Engineer: The target is a bacterial FCP1 homology domain-containing protein.

Target sequence: MNIYLDIDGVILANDIQEAKHSKEFIKYLTDNHNVYWLTTHCKGDAEYTVNFVSRYFDPETIELLKKIKPTNWDTLKTEAIDFDKPFLWFDDQLFDSEKDELDCRNLLDSWIEIDLSKNVDQLKDLIENFPSKSNG

Starting binder: MSEEIRERIRIILEMYRTGDPEKNADDVEFDEADLTPEERRMVERLKQKVRRRRQRRLRERERQSQ

The predicted pose of the binder on its target:
């Protein structure tokens, strides 16, 4: 399955701290799925993205993050999504335009809202009960 | 969305990406007549994200200087 992964609010808490369970979550995703960065910190250059986050993670996690593929988009993250394939999008917040792009395709449930301020263990919960999607 | 609006959004996104505390997202001006309500909400949220990151970076600098 294609996974689109944000950084801020998902694997980094408060922009400066590794989110709880992030190493296990990243390992699960990269071991089992086709993972892409979908983040303001990646505009076609995954090496830049890994360098950006490297100060927050241990060396083992950094090696996992290097497996994540880049995306390139202009103003809306939906520009980089391959809608012809099943996917999940892990992000703490979408713009209304991005929600509308998903909703008009009946894919709004492909967005998995991350809110670590409400559930600090959310990434572990997702590993244990990973969302299942019908073929889209 | 007009190309003028897109260009200004790109500037704000770059400010967020780099986290430069010398950059102020409020200096990026929009003609209010050119924004749909949806575009206005997007711009406001982006500016707020930049402000929060800027304030957090400034607080970190102050802690390091103590």
């Amino acid at each position: 399955m294609n996974i689109y992964l944000d950084i801020d609010g998902v694997i980094l808490a408060n922009d400066i701290q590794e989110a709880k369970h992030s190493k296990e979550f990243i390992k699960y995703l990269t071991d089992n799925h086709n993972v892409y960065w979908l983040t303001t910190h990646c505009k076609g250059d995954a090496e830049y993205t890994v360098n950006f986050v490297s100060r927050y993670f241990d060396p083992e996690t950094i090696e996992l993050l290097k497996k994540i593929k880049p995306t390139n988009w202009d103003t809306l993250k939906t520009e980089a999504i391959d809608f012809d394939k099943p996917f999940l999008w892990f992000d703490d917040q979408l713009f209304d335009s991005e929600k509308d792009e998903l909703d008009c395709r009946n894919l709004l449930d492909s967005w998995i809202e991350i809110d670590l301020s409400k559930n600090v263990d959310q990434l572990k919960d997702l590993i244990e009960n990973f969302p299942s999607k019908s073929n889209g | 969305m007009s190309e003028e609006i897109r260009e200004r959004i790109r500037i704000i996104l770059e400010m967020y990406r780099t986290g430069d505390p010398e950059k102020n997202a409020d200096d990026v001006e929009f003609d209010e007549a050119d924004l749909t309500p949806e575009e206005r909400r997007m711009v406001e949220r982006l500016k707020q994200k930049v402000r929060r990151r800027r304030q957090r970076r400034l607080r970190e600098r102050e802690r390091q200087s103590q």

All structures and binding effects discussed here are computed predictions, not laboratory measurements.

What does R6E+L13F+R45D do to the binder?

Analyst: It comes out far behind in the prediction. In the starting design, our parent, helix 1 rests R6 against target T75 and L13 against target W73 and T75. On helix 2, R45 lies along target Q93 and F95 and hydrogen-bonds to the L94 backbone. The mutant has no reliable placement. Replacing two arginines with acids may suit this acidic surface poorly, but no single mutation is isolated.

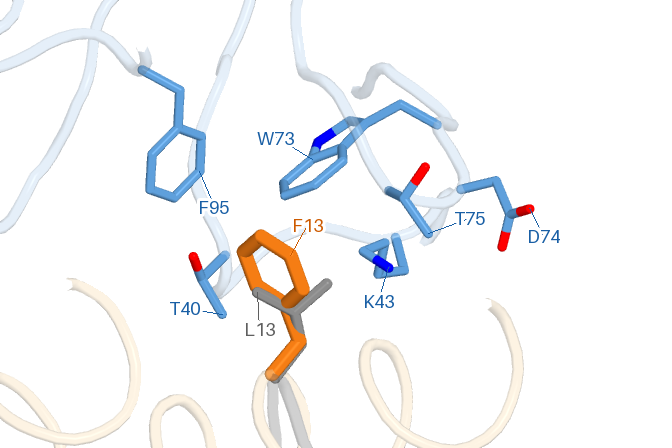
L13F laid onto the parent's pose, with the old side chain gray, the new one orange, and target residues including W73 and T75 blue. Only one of the repeated predictions is pictured each time, with dashes for its possible hydrogen bonds; the description keeps to bonds found in a majority of the models.

Engineer: What about I9T+R10N+M42W?

Analyst: The modelled interaction gets much weaker. The parent's I9 touches target T75, its R10 forms a salt bridge with target D74, and its M42 nestles against target L76 and F95. Asparagine removes a charge and tryptophan may crowd that hydrophobic patch, though the mutant's position is too uncertain to tell.

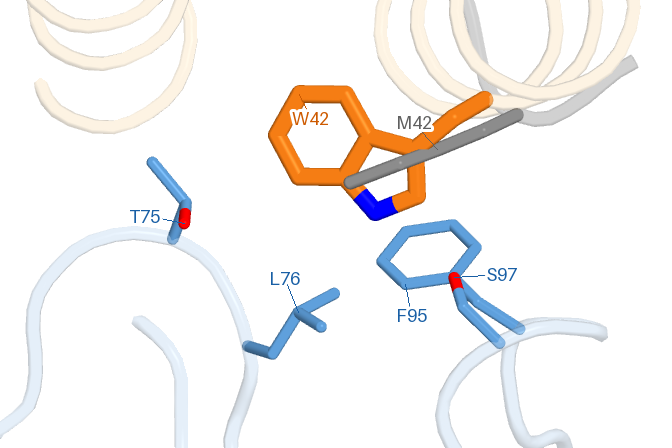
M42W with target T75, L76, F95 and S97.

Engineer: And one tyrosine on each helix, R6Y+R45Y?

Analyst: That falls far behind in the prediction, with no dependable docking. Rigid rings may be unable to follow the flexible arginines along target T75 and F95, and the binder gives up positive charge again.

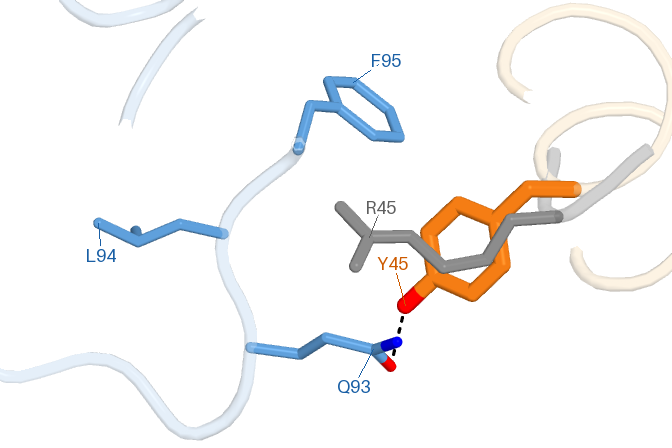
R45Y beside target Q93, L94 and F95.

Engineer: How does I9N+R53N fare?

Analyst: Its modelled interaction is much weaker, and its placement is unresolved. The parent's R53, on helix 2, only grazes target D15, H41 and F52. Losing the hydrophobic contact between binder I9 and target T75 is a plausible cause, but so is removing a positive charge near target D15.

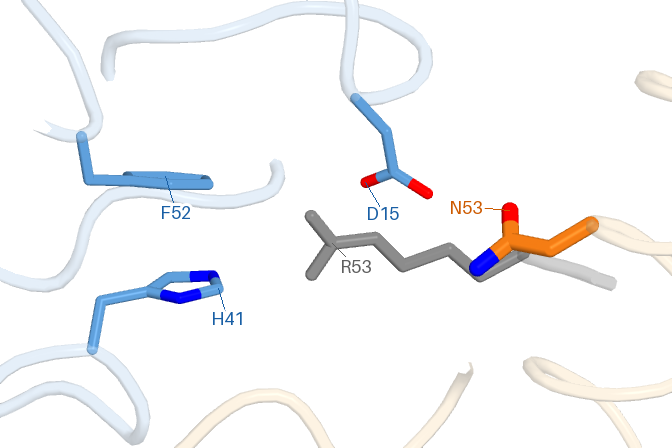
R53N overlaid on the parent's pose, near target D15, H41 and F52.

Engineer: What happens with I9D+L13E?

Analyst: The prediction puts it far behind, without a trustworthy complex. Both hydrophobic side chains that meet target T75 become acids. Burying charges is costly, and nearby target D74 could repel them.

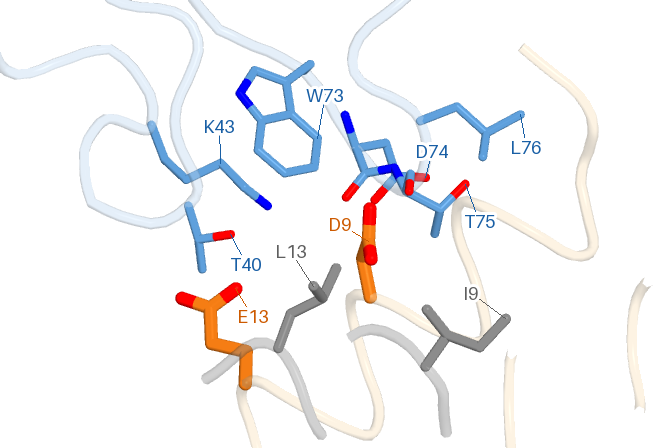
L13E and I9D on the parent's pose, with target K43, W73, D74 and T75.

Engineer: And R45G+E60S, both on helix 2?

Analyst: The modelled interaction gets weaker, so the starting design remains the parent. The mutant's arrangement is uncertain. Binder E60 has no consistent target partner, which makes R45G the likelier cause: glycine removes the side chain reaching target Q93, L94 and F95, and it tends to destabilize helices.

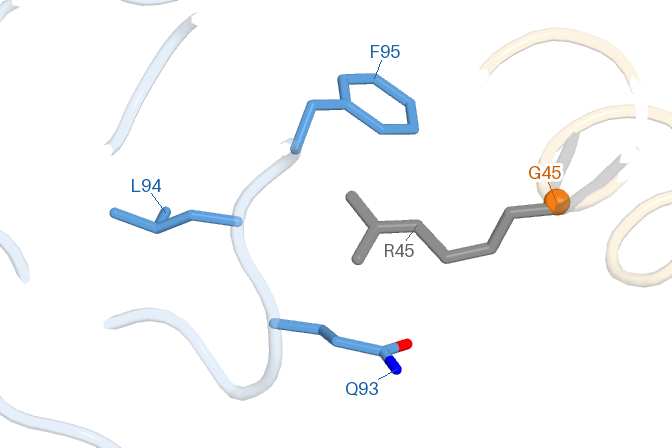
R45G superimposed on the parent's pose, beside target Q93, L94 and F95.

Engineer: What does L13Q+R45Q give?

Analyst: It comes out ahead in the prediction and becomes the parent. Binder Q13 trades leucine's contacts with target W73 and T75 for hydrogen bonds to target K43 and the D74 backbone. Binder Q45 still leans on target F95, but now hydrogen-bonds to the side chain and backbone of target D96 instead of to L94. A neutral amide both donates and accepts hydrogen bonds, which may suit these partly polar sites, although the two mutations can't be credited separately.

Elsewhere, binder R6 gains a salt bridge with target D74, and binder K49 and R52 reach target F95 and Q93, respectively. Binder Y16 loses its hydrogen bond to target D8, and binder M42 leaves target L76.

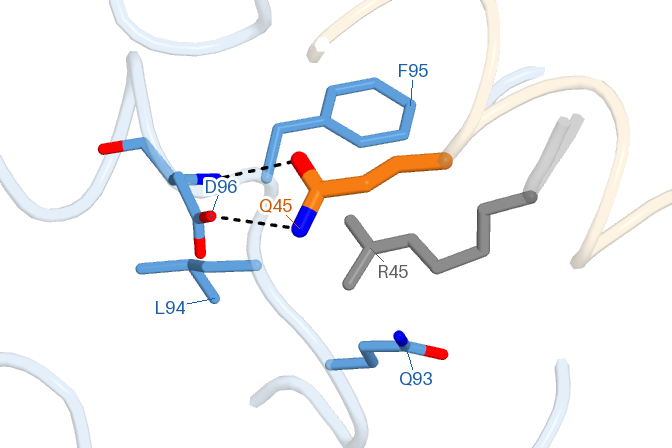
R45Q with target Q93, L94, F95 and D96.

Engineer: From that parent, what about R10H+Q13K?

Analyst: The modelled interaction weakens sharply, leaving no credible pose. Mostly neutral histidine is a poor substitute in binder R10's salt bridge with target D74. Lysine at 13 puts a positive charge where glutamine bonds to target K43, so repulsion may contribute too.

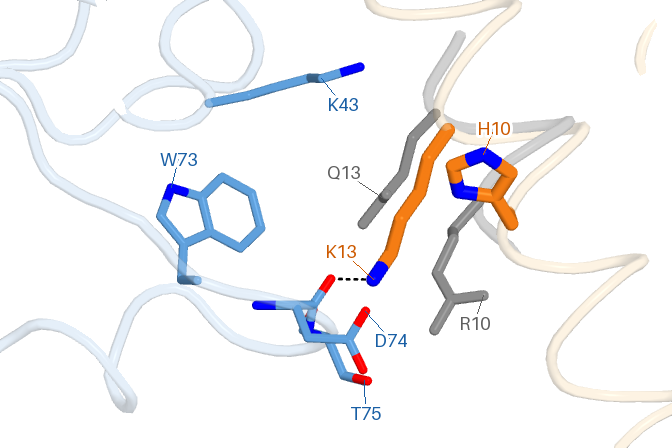
Q13K and R10H near target K43, W73, D74 and T75.

Engineer: And Q13H alone?

Analyst: It comes out about level in the prediction, so Q13 stays. Histidine keeps the hydrogen bonds to target K43 and the D74 backbone, and its ring also touches target T40, W73 and T75. Binder Y16 regains its bond to target D8, while binder R17 loses one to target Y48. Histidine seems able to do glutamine's polar job, with no net benefit from the added contact.

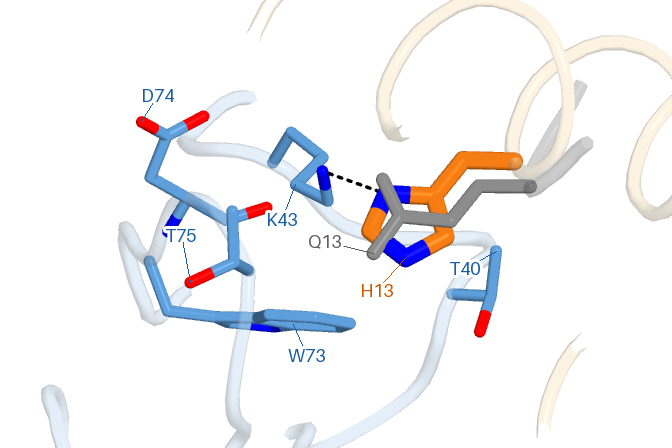
Q13H among target T40, K43, W73, D74 and T75.

Engineer: What does T18S do on helix 1?

Analyst: The modelled interaction gets stronger, and S18 is carried forward. Neither threonine nor serine makes a lasting target contact there. Nearby, binder Y16 recovers its hydrogen bond to target D8, while binder R17 loses its contact with target H41 and its bond to Y48. Q13H shows a similar exchange without a gain, so the contacts don't really explain this result.

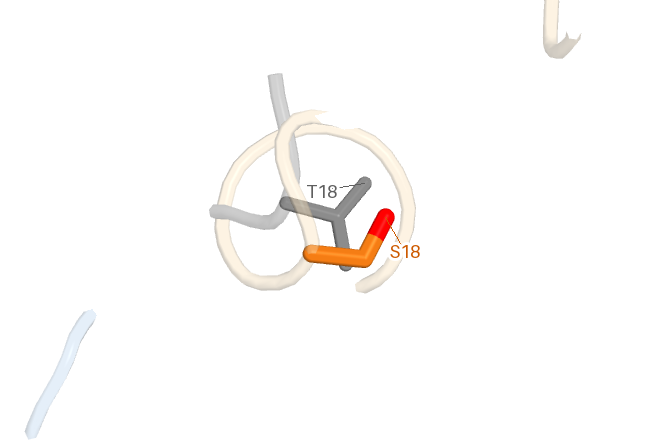
T18S, with no target residue close enough to draw.

Engineer: How about Q13M+E38D+Q45R?

Analyst: That lands far behind the parent in the prediction. Binder M13 sits against target T40, W73 and T75 but lacks glutamine's hydrogen bonds. Binder R45 bonds to the backbone of target Q93 and L94, abandoning D96. On helix 2, binder D38 loses glutamate's bond to target S97 and lies near the negative charge of D96 as well as D100. Lost polar pairing and added repulsion probably combine.

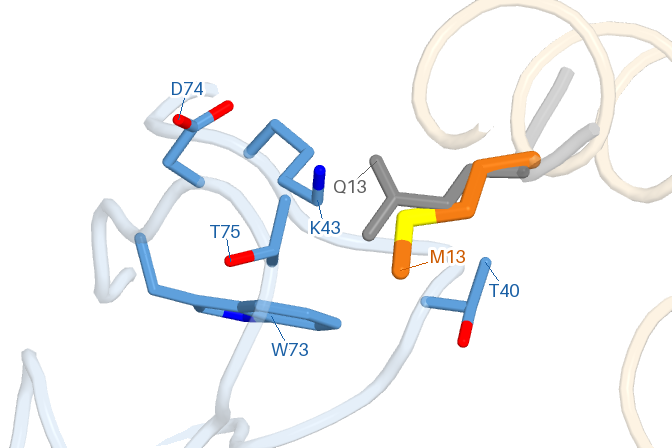
Q13M with target T40, K43, W73, D74 and T75.

Engineer: What about R6K?

Analyst: The modelled interaction is essentially unchanged, and the parent keeps R6. Lysine rests on target T75 in place of arginine's salt bridge with target D74. That bridge appears dispensable, perhaps because binder R10 also pairs with the same aspartate.

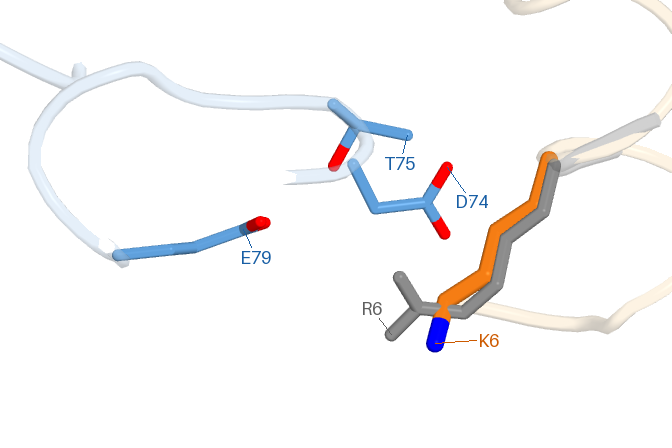
R6K near target D74, T75 and E79.

Engineer: And E38Q+M42L+Q64R, all on helix 2?

Analyst: This mutant moves ahead in the prediction and becomes the parent. Binder Q38 only brushes target S97, giving up a hydrogen bond but removing a negative charge near target D100. Binder L42 touches both target L76 and F95, where the parent's methionine reaches only F95. Position 64 has no regular target contact before or after, while binder M1 and R6 pick up contacts with target T75. Less repulsion and a snugger hydrophobic fit are both reasonable explanations, and neither is isolated.

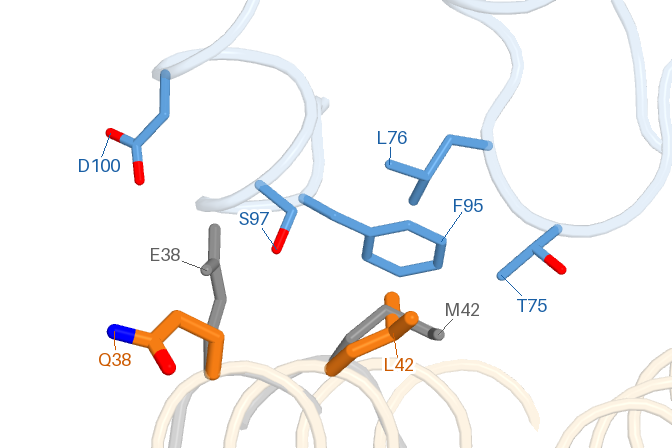
M42L and E38Q with target L76, F95, S97 and D100.

Engineer: What comes of R17E+L46R?

Analyst: A much weaker modelled interaction, with no well-defined placement. The parent's R17 lies against target T40 and Y48 and hydrogen-bonds to the T40 backbone, a donor role that glutamate can't fill. Its L46 covers target F95, where arginine would bring charge into a hydrophobic contact. Either change could be responsible.

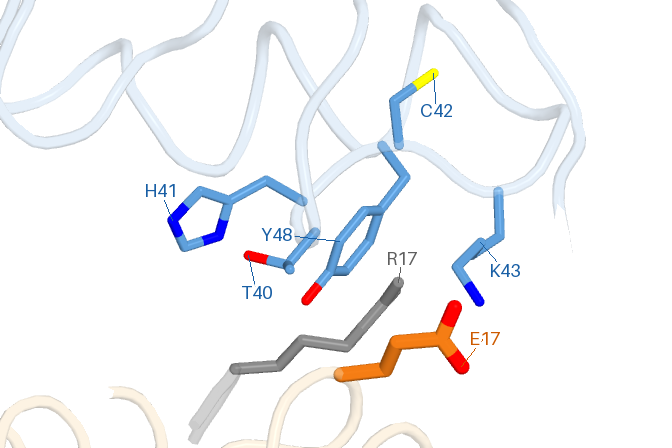
R17E beside target T40, H41, K43 and Y48.

Engineer: How does Q13Y+Q38K+R57L compare?

Analyst: It roughly ties in the prediction, so the parent stays. Binder Y13 exchanges glutamine's hydrogen bonds for one to the target T75 backbone and lays its ring against target T40, W73 and T75. Binder K38 touches target S97. Further along helix 2, L57 loses arginine's faint contacts with target D15, I16 and Y56, and binder R53 no longer rests on D15. These changes may offset one another, or each may matter little.

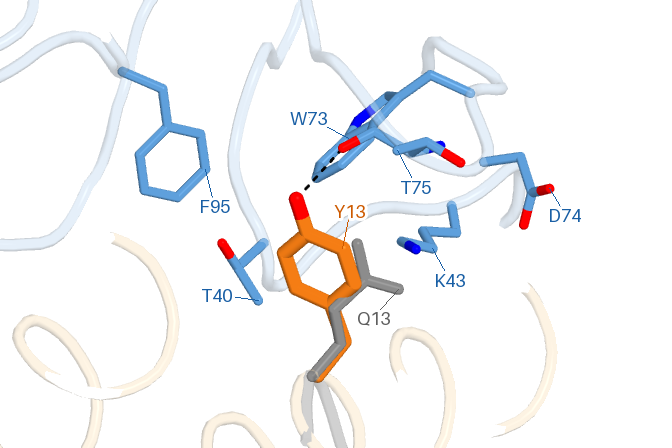
Q13Y with target T40, K43, W73 and T75.

Engineer: And Q13A+Q45F?

Analyst: It trails far behind in the prediction and can't be placed reliably. Neither new side chain can make the glutamines' hydrogen bonds to target K43, D74 and D96. Phenylalanine might still touch target F95, but nonpolar contact apparently doesn't compensate when both amides go.

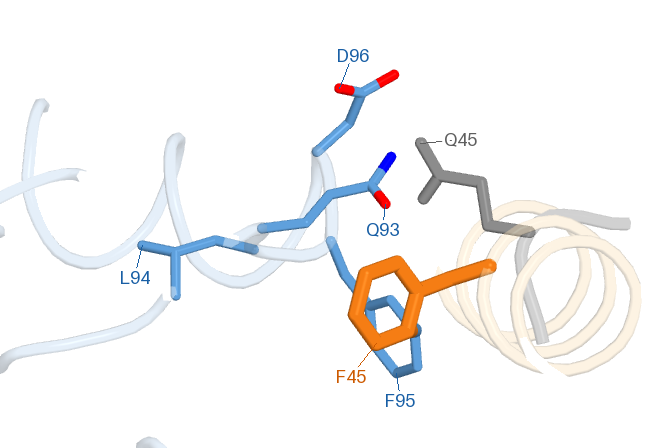
Q45F near target Q93, L94, F95 and D96.

Engineer: Which design is best overall?

Analyst: The one carrying L13Q+T18S+E38Q+M42L+R45Q+Q64R. It comes out far ahead of the start in the prediction, with a confidently modelled interface.

Final binder: MSEEIRERIRIIQEMYRSGDPEKNADDVEFDEADLTPQERRLVEQLKQKVRRRRQRRLRERERRSQ

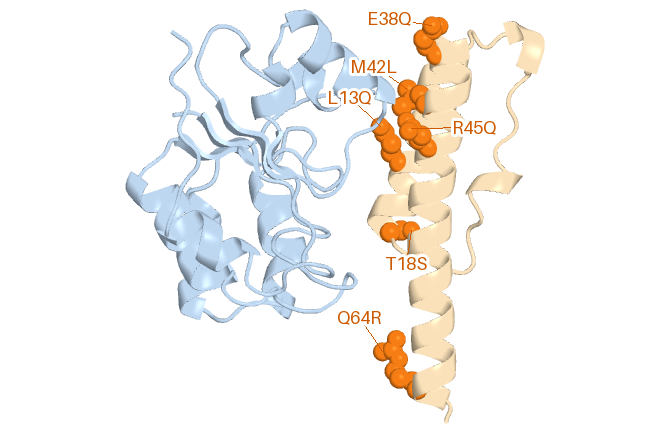
The whole final complex, with the target pale blue, the binder pale orange, and side chains that differ from the start as orange spheres.

Engineer: What does this target want from a binder?

Analyst: The predictions favor a small hydrophobic center surrounded by neutral hydrogen bonding and positive charge. At the center, aliphatic binder I9 meets target T75, binder L42 meets target L76 and F95, and binder L46 also covers F95.

Beside them, the favored pair is glutamine at binder 13, bonding to target K43 and the D74 backbone, and glutamine at binder 45, bonding to target D96. Position 13 also tolerates histidine, and tyrosine in one combination, both of which can hydrogen-bond.

Around the edge, binder arginines meet target acids: R6 and R10 pair with D74, R41 with D96, R53 with D8 and D15, and R56 with D15. Lysine serves about as well at 6. Binder Y16 bonds to target D8, and binder R17 holds target T40 and Y48. The predictions also favor serine at binder 18, for unclear reasons, and possibly a nonacidic residue at 38, near target D100.

They disfavor making binder position 9 polar, putting a charge at 13 or 46, removing the arginines at 10 or 17, placing aromatic rings at 42 or 45, and replacing the glutamines at 13 and 45 together. Those warnings come from combined mutations, so each is less certain for any one position.